Refining a minibinder against a PadR family regulator

The starting design is a helical minibinder of 87 residues that rests mainly through an N-terminal loop and its second helix on its target, a bacterial PadR family transcriptional regulator.

Target sequence: MIDMPISSRYNTVMDKTKASKEYLQGIPELLILRLLQSREMYGYEIVQSIKLETRGAIEFREGVIYPLLHSLHSKRLLAIRRAKVRGRERVYYRLTKAGLKRLNSKVADWNMVVDAVRGVLHGESAGDAHAAP

Starting design: MDESVPPDDMTLAELIAYVRLVRRHPERVGASRQIALFAIIAAVPREDFSPELRREIAEVIRARRDEPEIKAAGLDDFFDEFLRRLA

Backbone model:
């Protein structure tokens, strides 16, 4: 008899991050831009740094990060430098001036959203936005 | 397949073997890894691939891009651009 198909239990490879991706729309770009403000990195470093610096709370898989790097570069928000490291091709990304401007805008948008959501989630009585139990 | 190996640390020969694994046994490679593989291959200079290999890569991309998990990633523009460069 046909049991539930295996594929229905693995209906997306990004299942850990799919729910997070839906809530965290735009956050992979924000984190990429922020990490690259510090220094140039190649794609694997970025994937690992997001996980490490969020202490594992946020993880974007390589299938999210690598295509986004390509997109940001095509929009001239990142520049690239190609290098061979032990015979392997690596692409290092760095932030352009346009990329820095984009980062600053996205940080401002993020702070605005965070403040708004915190106000609702903390259940302020009598209109006090920062009253917490 | 060992997903602990960084995609950026594969040699060209390893990348080609991985494309062929995806072609024959797509169920053995997660969709996120397939997407990363295609993005990494897009960073390799076109002239590093024979015309036959470019056609083979293009066939794999066309076979995989409309699978539900990969389609949900919203990468049609990326795949269109990559296929154009492979031609």
């Amino acid at each position: 008899m046909i049991d539930m198909p295996i594929s229905s239990r693995y209906n997306t490879v990004m299942d850990k991050t799919k729910a997070s991706k839906e809530y965290l729309q735009g956050i992979p770009e924000l984190l990429i831009l922020r990490l690259l403000q510090s220094r140039e990195m190649y794609g694997y470093e970025i994937v690992q740094s997001i996980k490490l610096e969020t202490r594992g709370a946020i993880e974007f898989r390589e299938g999210v990060i690598y295509p986004l790097l390509h997109s940001l570069h095509s929009k001239r928000l990142l520049a690239i430098r190609r290098a061979k490291v032990r015979g392997r091709e690596r692409v290092y990304y760095r932030l352009t001036k346009a990329g820095l401007k984009r980062l600053n805008s996205k940080v401002a948008d993020w702070n605005m959203v965070v403040d708004a959501v915190r106000g609702v989630l903390h259940g302020e009585s009598a209109g006090d936005a920062h009253a917490a139990p | 397949m060992d997903e602990s190996v960084p995609p950026d640390d594969m040699t060209l020969a390893e990348l080609i073997a991985y494309v062929r694994l995806v072609r024959r046994h797509p169920e053995r490679v997660g969709a996120s890894r397939q997407i990363a593989l295609f993005a990494i291959i897009a960073a390799v200079p076109r002239e590093d691939f024979s015309p036959e290999l470019r056609r083979e890569i293009a066939e794999v991309i066309r076979a995989r891009r409309d699978e539900p998990e990969i389609k949900a990633a919203g990468l049609d523009d990326f795949f269109d651009e990559f296929l154009r460069r492979l031609a």

Every structure and binding outcome here is computed, not measured.

In the binder's loop, Pro6 lies against target Tyr44, Asp8 hydrogen-bonds to target Tyr66 and the backbone of Tyr44, and Asp9 forms a salt bridge with target Arg90. Along helix 2, binder Ser32 and Arg33 meet target Arg61 and Glu62, while Ile35, Ala36, Ala39 and Ile40 cover the target helix bearing Gly63, Tyr66 and Pro67. From helix 5, binder Leu75 and Phe78 reach target Pro67 and His70. Each trial makes one or more replacements in the baseline, the best binder design so far, and is compared with it.

Trial 1. Does R33F weaken or strengthen the binder's association with the target? Result: it is predicted to weaken it. Binder Arg33, in helix 2, lies against target Glu62 and forms a salt bridge with it. With phenylalanine there, the binder cannot be placed reliably. An uncharged ring offers a carboxylate no comparable partner, which may explain the loss.

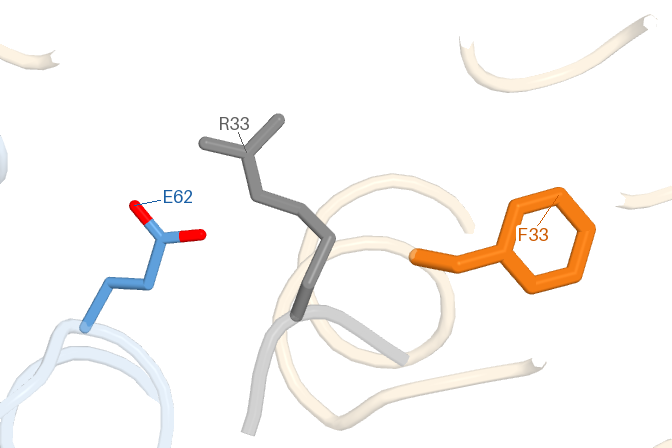
R33F beside target Glu62, overlaid on the earlier pose, with the old side chain gray, the new one orange and the target blue. The close-ups each come from a single predicted structure, whose polar contacts are dashed; some don't hold up in repeat predictions, and the text doesn't count them.

Trial 2. How would binding shift if the binder took on R33K? Result: it would likely weaken, according to the prediction. Lysine keeps the positive charge that faces target Glu62, yet no dependable pose emerges. Charge alone seems insufficient, perhaps because arginine reaches farther and can engage both carboxylate oxygens. The starting design remains the baseline.

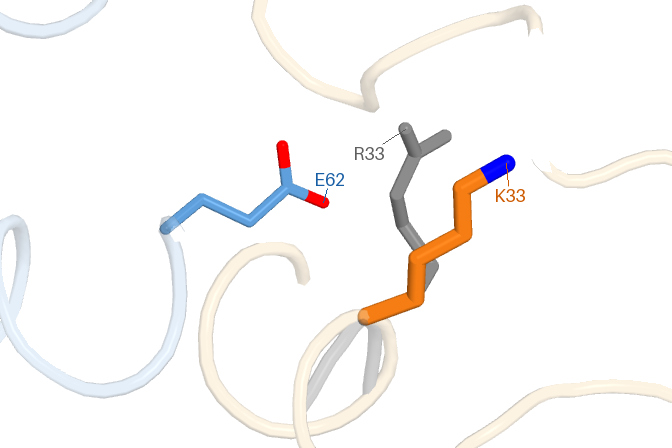
R33K, overlaid on the earlier pose, beside target Glu62.

Trial 3. What is the effect of E81A on binding? Result: favourable, as predicted binding improves. Binder position 81, in helix 5, only grazes target His70 as either glutamate or alanine. The gains appear elsewhere, with binder Asp8 settling against target Tyr44 and making a backbone hydrogen bond to target Arg90. The local contacts do not explain this. E81A joins the baseline.

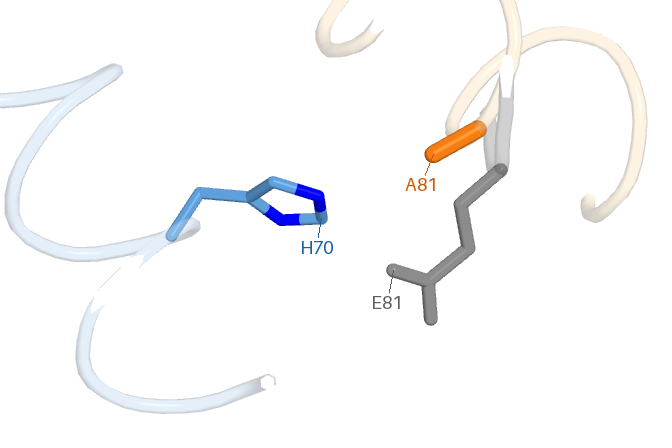
E81A with target His70.

Trial 4. Does L12K loosen or tighten the association? Result: it loosens the modelled association greatly. Binder Leu12, in helix 1, makes only glancing contact with target Gly87 and Glu89, yet the lysine variant has no reliable placement. Such light contact hardly accounts for the loss, so the leucine may help hold the binder's own structure together in a way a charged residue cannot. Leu12 stays.

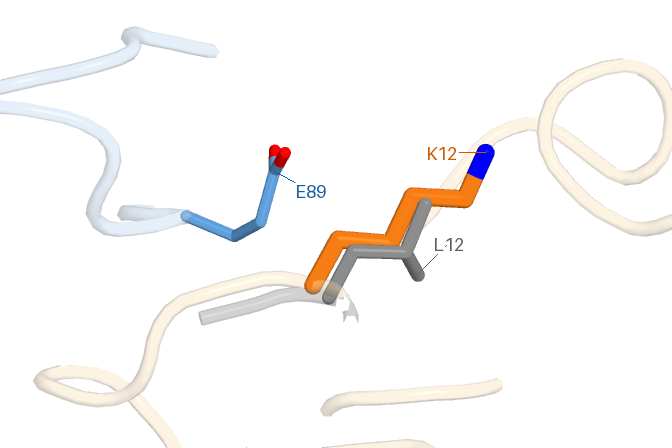
L12K with target Glu89.

Trial 5. How would binding shift with A43Q, P68Q and F78T? Result: it is expected to weaken. In helix 2, binder Gln43 gains hydrogen bonds to target His70 and Tyr93 but gives up alanine's contact with target Val91. In helix 5, Thr78 hydrogen-bonds to His70 but lacks phenylalanine's contact with target Pro67. Position 68, in helix 4, has no lasting contact either way, and binder Asp8 loses its recent gains. The new polar bonds may not repay the lost packing, though no single replacement can be blamed. None is kept.

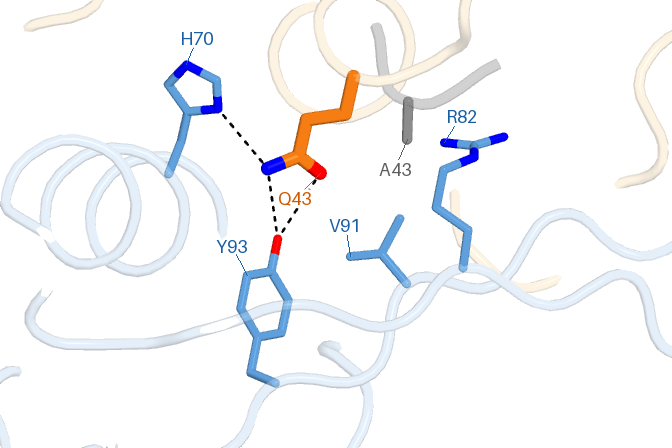
A43Q among target His70, Arg82, Val91 and Tyr93.

Trial 6. What effect do I35L and A39F have on binding? Result: strongly unfavourable, with predicted binding much reduced. In the baseline's helix 2, Ile35 sits on target Gly63 and Pro67, and Ala39 on target Tyr66. The variant yields no trustworthy pose. Both replacements remain hydrophobic, which suggests a problem of shape, but it could come from either one or from the pairing. The baseline stands.

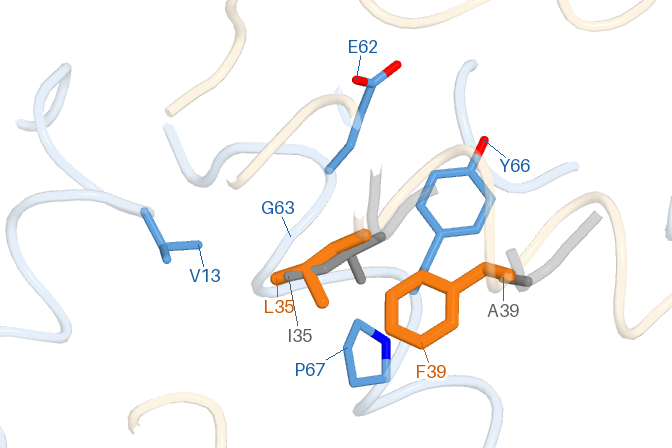
I35L and A39F, overlaid on the earlier pose, near target Glu62, Gly63, Tyr66 and Pro67.

Trial 7. Do A39V and I40V weaken or strengthen the association? Result: they strengthen it greatly in the prediction. Both helix 2 positions touch target Tyr66 before and after, while position 40 gives up contact with target Glu89. Enlarging one side chain and trimming its neighbour may fit the helix more snugly around the tyrosine ring, although the contacts alone do not explain so large a gain. Both enter the baseline.

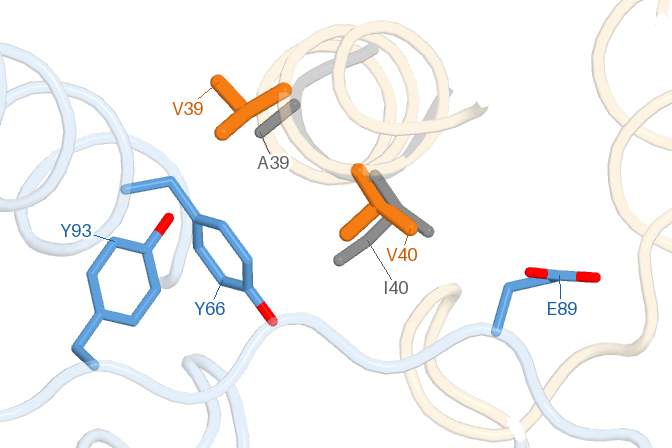
A39V and I40V with target Tyr66, Glu89 and Tyr93.

Trial 8. How would binding respond to S32Q, E69Q and A73Y? Result: computed binding weakens. Binder Gln32 keeps serine's hydrogen bond to the backbone of target Gly63 but loses the one to Glu62. In helix 4, Gln69 forfeits a salt bridge with target Arg61, and Tyr73 touches target Gly63 where alanine touches Pro67. The missing polar links are a plausible cause, but their effects are not separated. All three are dropped.

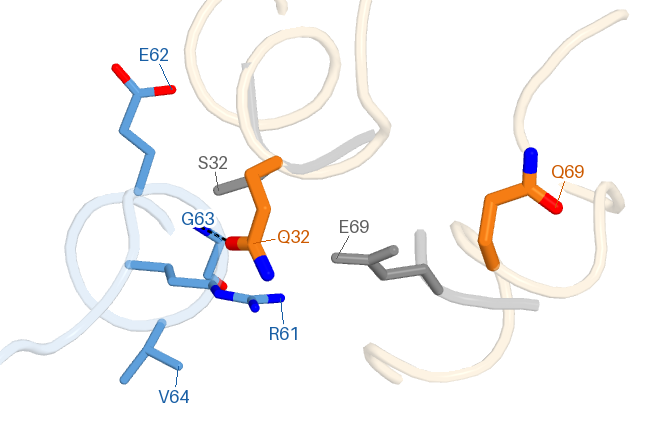
S32Q and E69Q with target Arg61, Glu62, Gly63 and Val64.

Trial 9. What does V5K do to binding? Result: it is neutral, leaving predicted binding about the same. Neither valine nor lysine at this binder loop position holds on to the target, which probably explains the tolerance. Binder Leu12 loses contact with target Glu89 at no evident cost. The baseline keeps Val5.

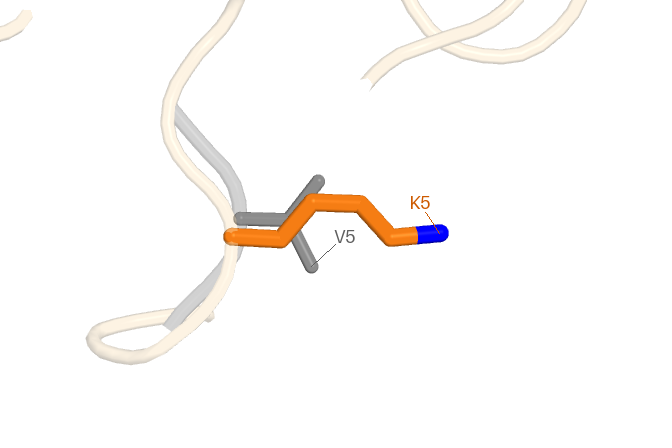
V5K, with no target residue near enough to draw.

Trial 10. Do P7S and L15H weaken or strengthen the binder's hold? Result: they weaken the predicted hold sharply. Binder loop position 7 only brushes the target in either form, while His15, in helix 1, loses leucine's contact with target Glu89. The binder shifts, and its Asp8 trades a hydrogen bond with target Arg90 for one with Tyr44. Losing a rigid proline, a hydrophobic leucine or both may unsettle the loop. Neither replacement is kept.

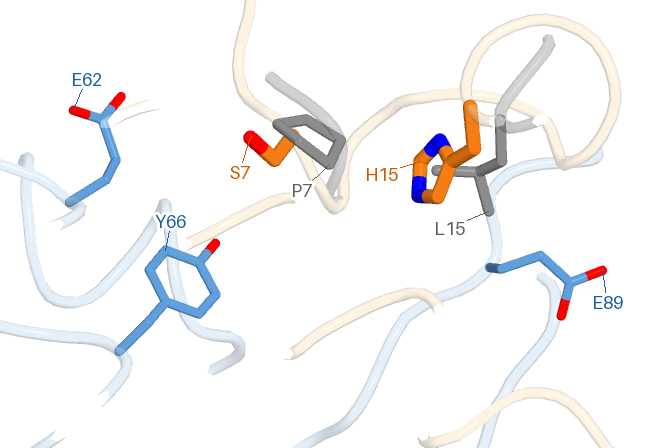
P7S and L15H with target Glu62, Tyr66 and Glu89.

Trial 11. How would binding shift with P6K, M10D and F78T? Result: it is predicted to become far weaker. In the baseline's loop, Pro6 rests on target Tyr44 and Met10 pairs backbone to backbone with target Glu89, while Phe78 in helix 5 meets target His70. The variant's position is too uncertain to assign contacts. Making three nonpolar side chains polar or charged may remove too much packing. F78T has now appeared in two losing variants, but never alone. The baseline is unchanged.

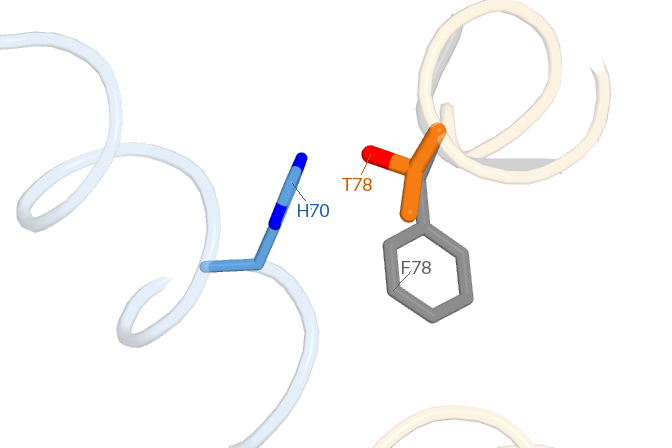
F78T, overlaid on the earlier pose, beside target His70.

Trial 12. What is the effect of V5K, V39F and R85Q? Result: favourable, as modelled binding improves. Binder Val39 touches only target Tyr66, whereas Phe39 spans Tyr66, Pro67 and His70. The pose adjusts, and the backbones of binder Pro7 and Asp8 bond to target Arg88 as contacts with Gly87 and Glu89 drop away. Positions 5 and 85, the latter in helix 5, make no consistent target contact. Since V5K alone is neutral, the broad ring is the likeliest contributor, though it is not isolated. Phenylalanine evidently can fit here, so trial 6 may reflect I35L or the different neighbours. All three replacements go forward.

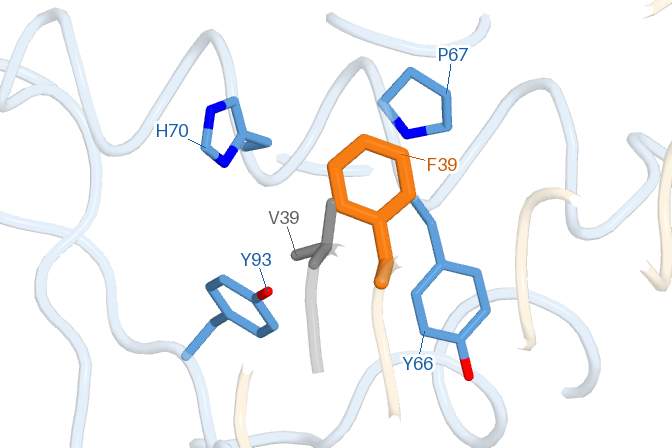
V39F with target Tyr66, Pro67, His70 and Tyr93.

Trial 13. Do R33Q and A72P weaken or strengthen the association? Result: they weaken the computed association greatly. Binder Gln33 scarcely reaches target Glu62, the salt bridge disappears, and the binder moves, rearranging its loop's hydrogen bonds. Position 72 has no persistent target contact, but proline could distort helix 4. The loss agrees with the earlier Arg33 trials, although both replacements may contribute. They are discarded.

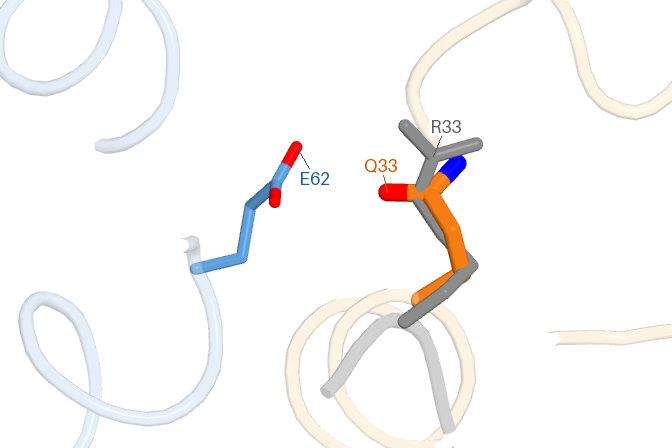
R33Q beside target Glu62.

Trial 14. How would binding change with L12R and F39E? Result: it is expected to weaken severely. Binder Leu12 now lies along target Arg88, and Phe39 covers target Tyr66, Pro67 and His70. No credible pose is found for the variant. Arg12 would bring like charges together, and Glu39 would put a carboxylate on a largely nonpolar patch, so either could be costly. The baseline stands.

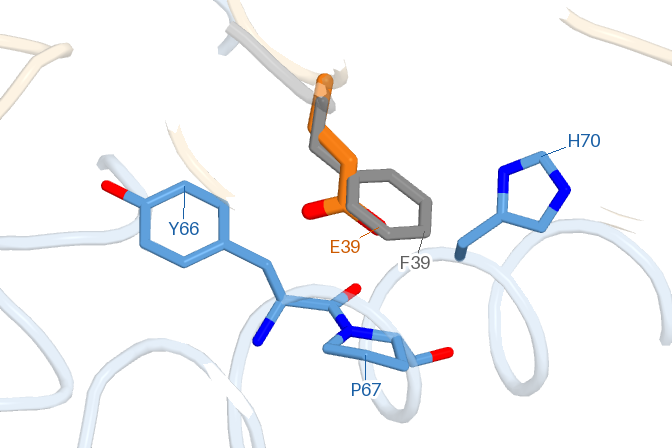
F39E, overlaid on the earlier pose, with target Tyr66, Pro67 and His70.

Trial 15. What effect do L12F, F39Y and A72S have? Result: neutral, with predicted binding essentially unaltered. Binder Phe12 still lies against target Arg88, Tyr39 covers the same target residues as phenylalanine, and Ser72 makes no lasting contact. Keeping position 12 hydrophobic and position 39 aromatic appears to preserve the packing. With no clear gain, the replacements are not adopted.

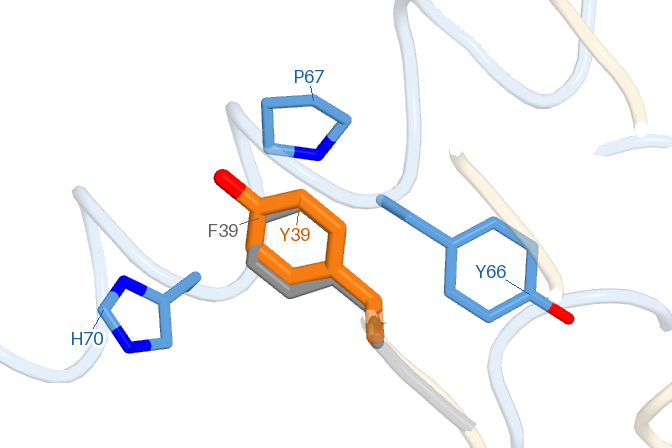
F39Y with target Tyr66, Pro67 and His70.

Trial 16. Do R33L and I35L weaken or strengthen the association? Result: they are predicted to weaken it greatly. The baseline's Arg33 pairs with target Glu62 and its Ile35 fits against target Gly63 and Pro67, but the variant cannot be positioned with confidence. Leu33 cannot form the salt bridge, and Leu35, which branches farther from the backbone than isoleucine, may fit less well. I35L is never tried alone, so its share is uncertain. Neither is kept.

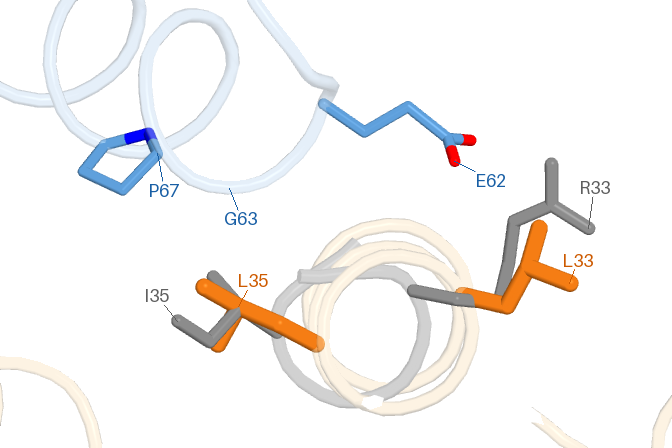
R33L and I35L, overlaid on the earlier pose, with target Glu62, Gly63 and Pro67.

The best design overall comes from trial 12 and differs from the start by V5K, A39F, I40V, E81A and R85Q. Its predicted binding is far better than the starting design's, and its interface is modelled with confidence.

Final design: MDESKPPDDMTLAELIAYVRLVRRHPERVGASRQIALFFVIAAVPREDFSPELRREIAEVIRARRDEPEIKAAGLDDFFDAFLRQLA

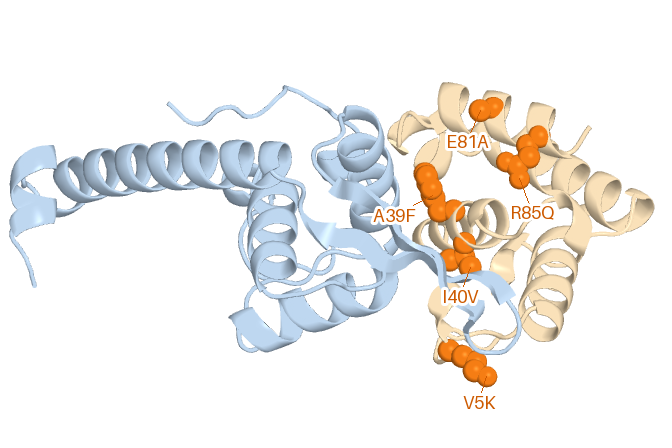
The whole final complex, with the target pale blue, the binder pale orange and side chains that differ from the start as orange spheres.

For this target, the predictions favour a closely fitted hydrophobic face over its Gly63, Tyr66, Pro67 and His70. The binder supplies this with Ile35, Ala36, Val40 and an aromatic ring at position 39, either phenylalanine or tyrosine, flanked by Leu75 and Phe78. Beside that face, they favour arginine at binder position 33 to pair with target Glu62, where even lysine falls short.

The other anchor is the binder's loop, where Pro6 rests on target Tyr44 and the acidic Asp8 and Asp9 engage target Tyr42, Tyr66, Arg88 and Arg90. Those aspartates are never replaced, so their value is inferred from contacts alone. Nearby, hydrophobic side chains at binder positions 12 and 15 lie along target Arg88.

The clearest things to avoid in these predictions are replacing binder Arg33 and placing a positive charge at position 12. Combined replacements also caution, less directly, against an acid at 39, leucine at 35, threonine at 78, and giving up the loop's prolines or the polar links made by Ser32 and Glu69.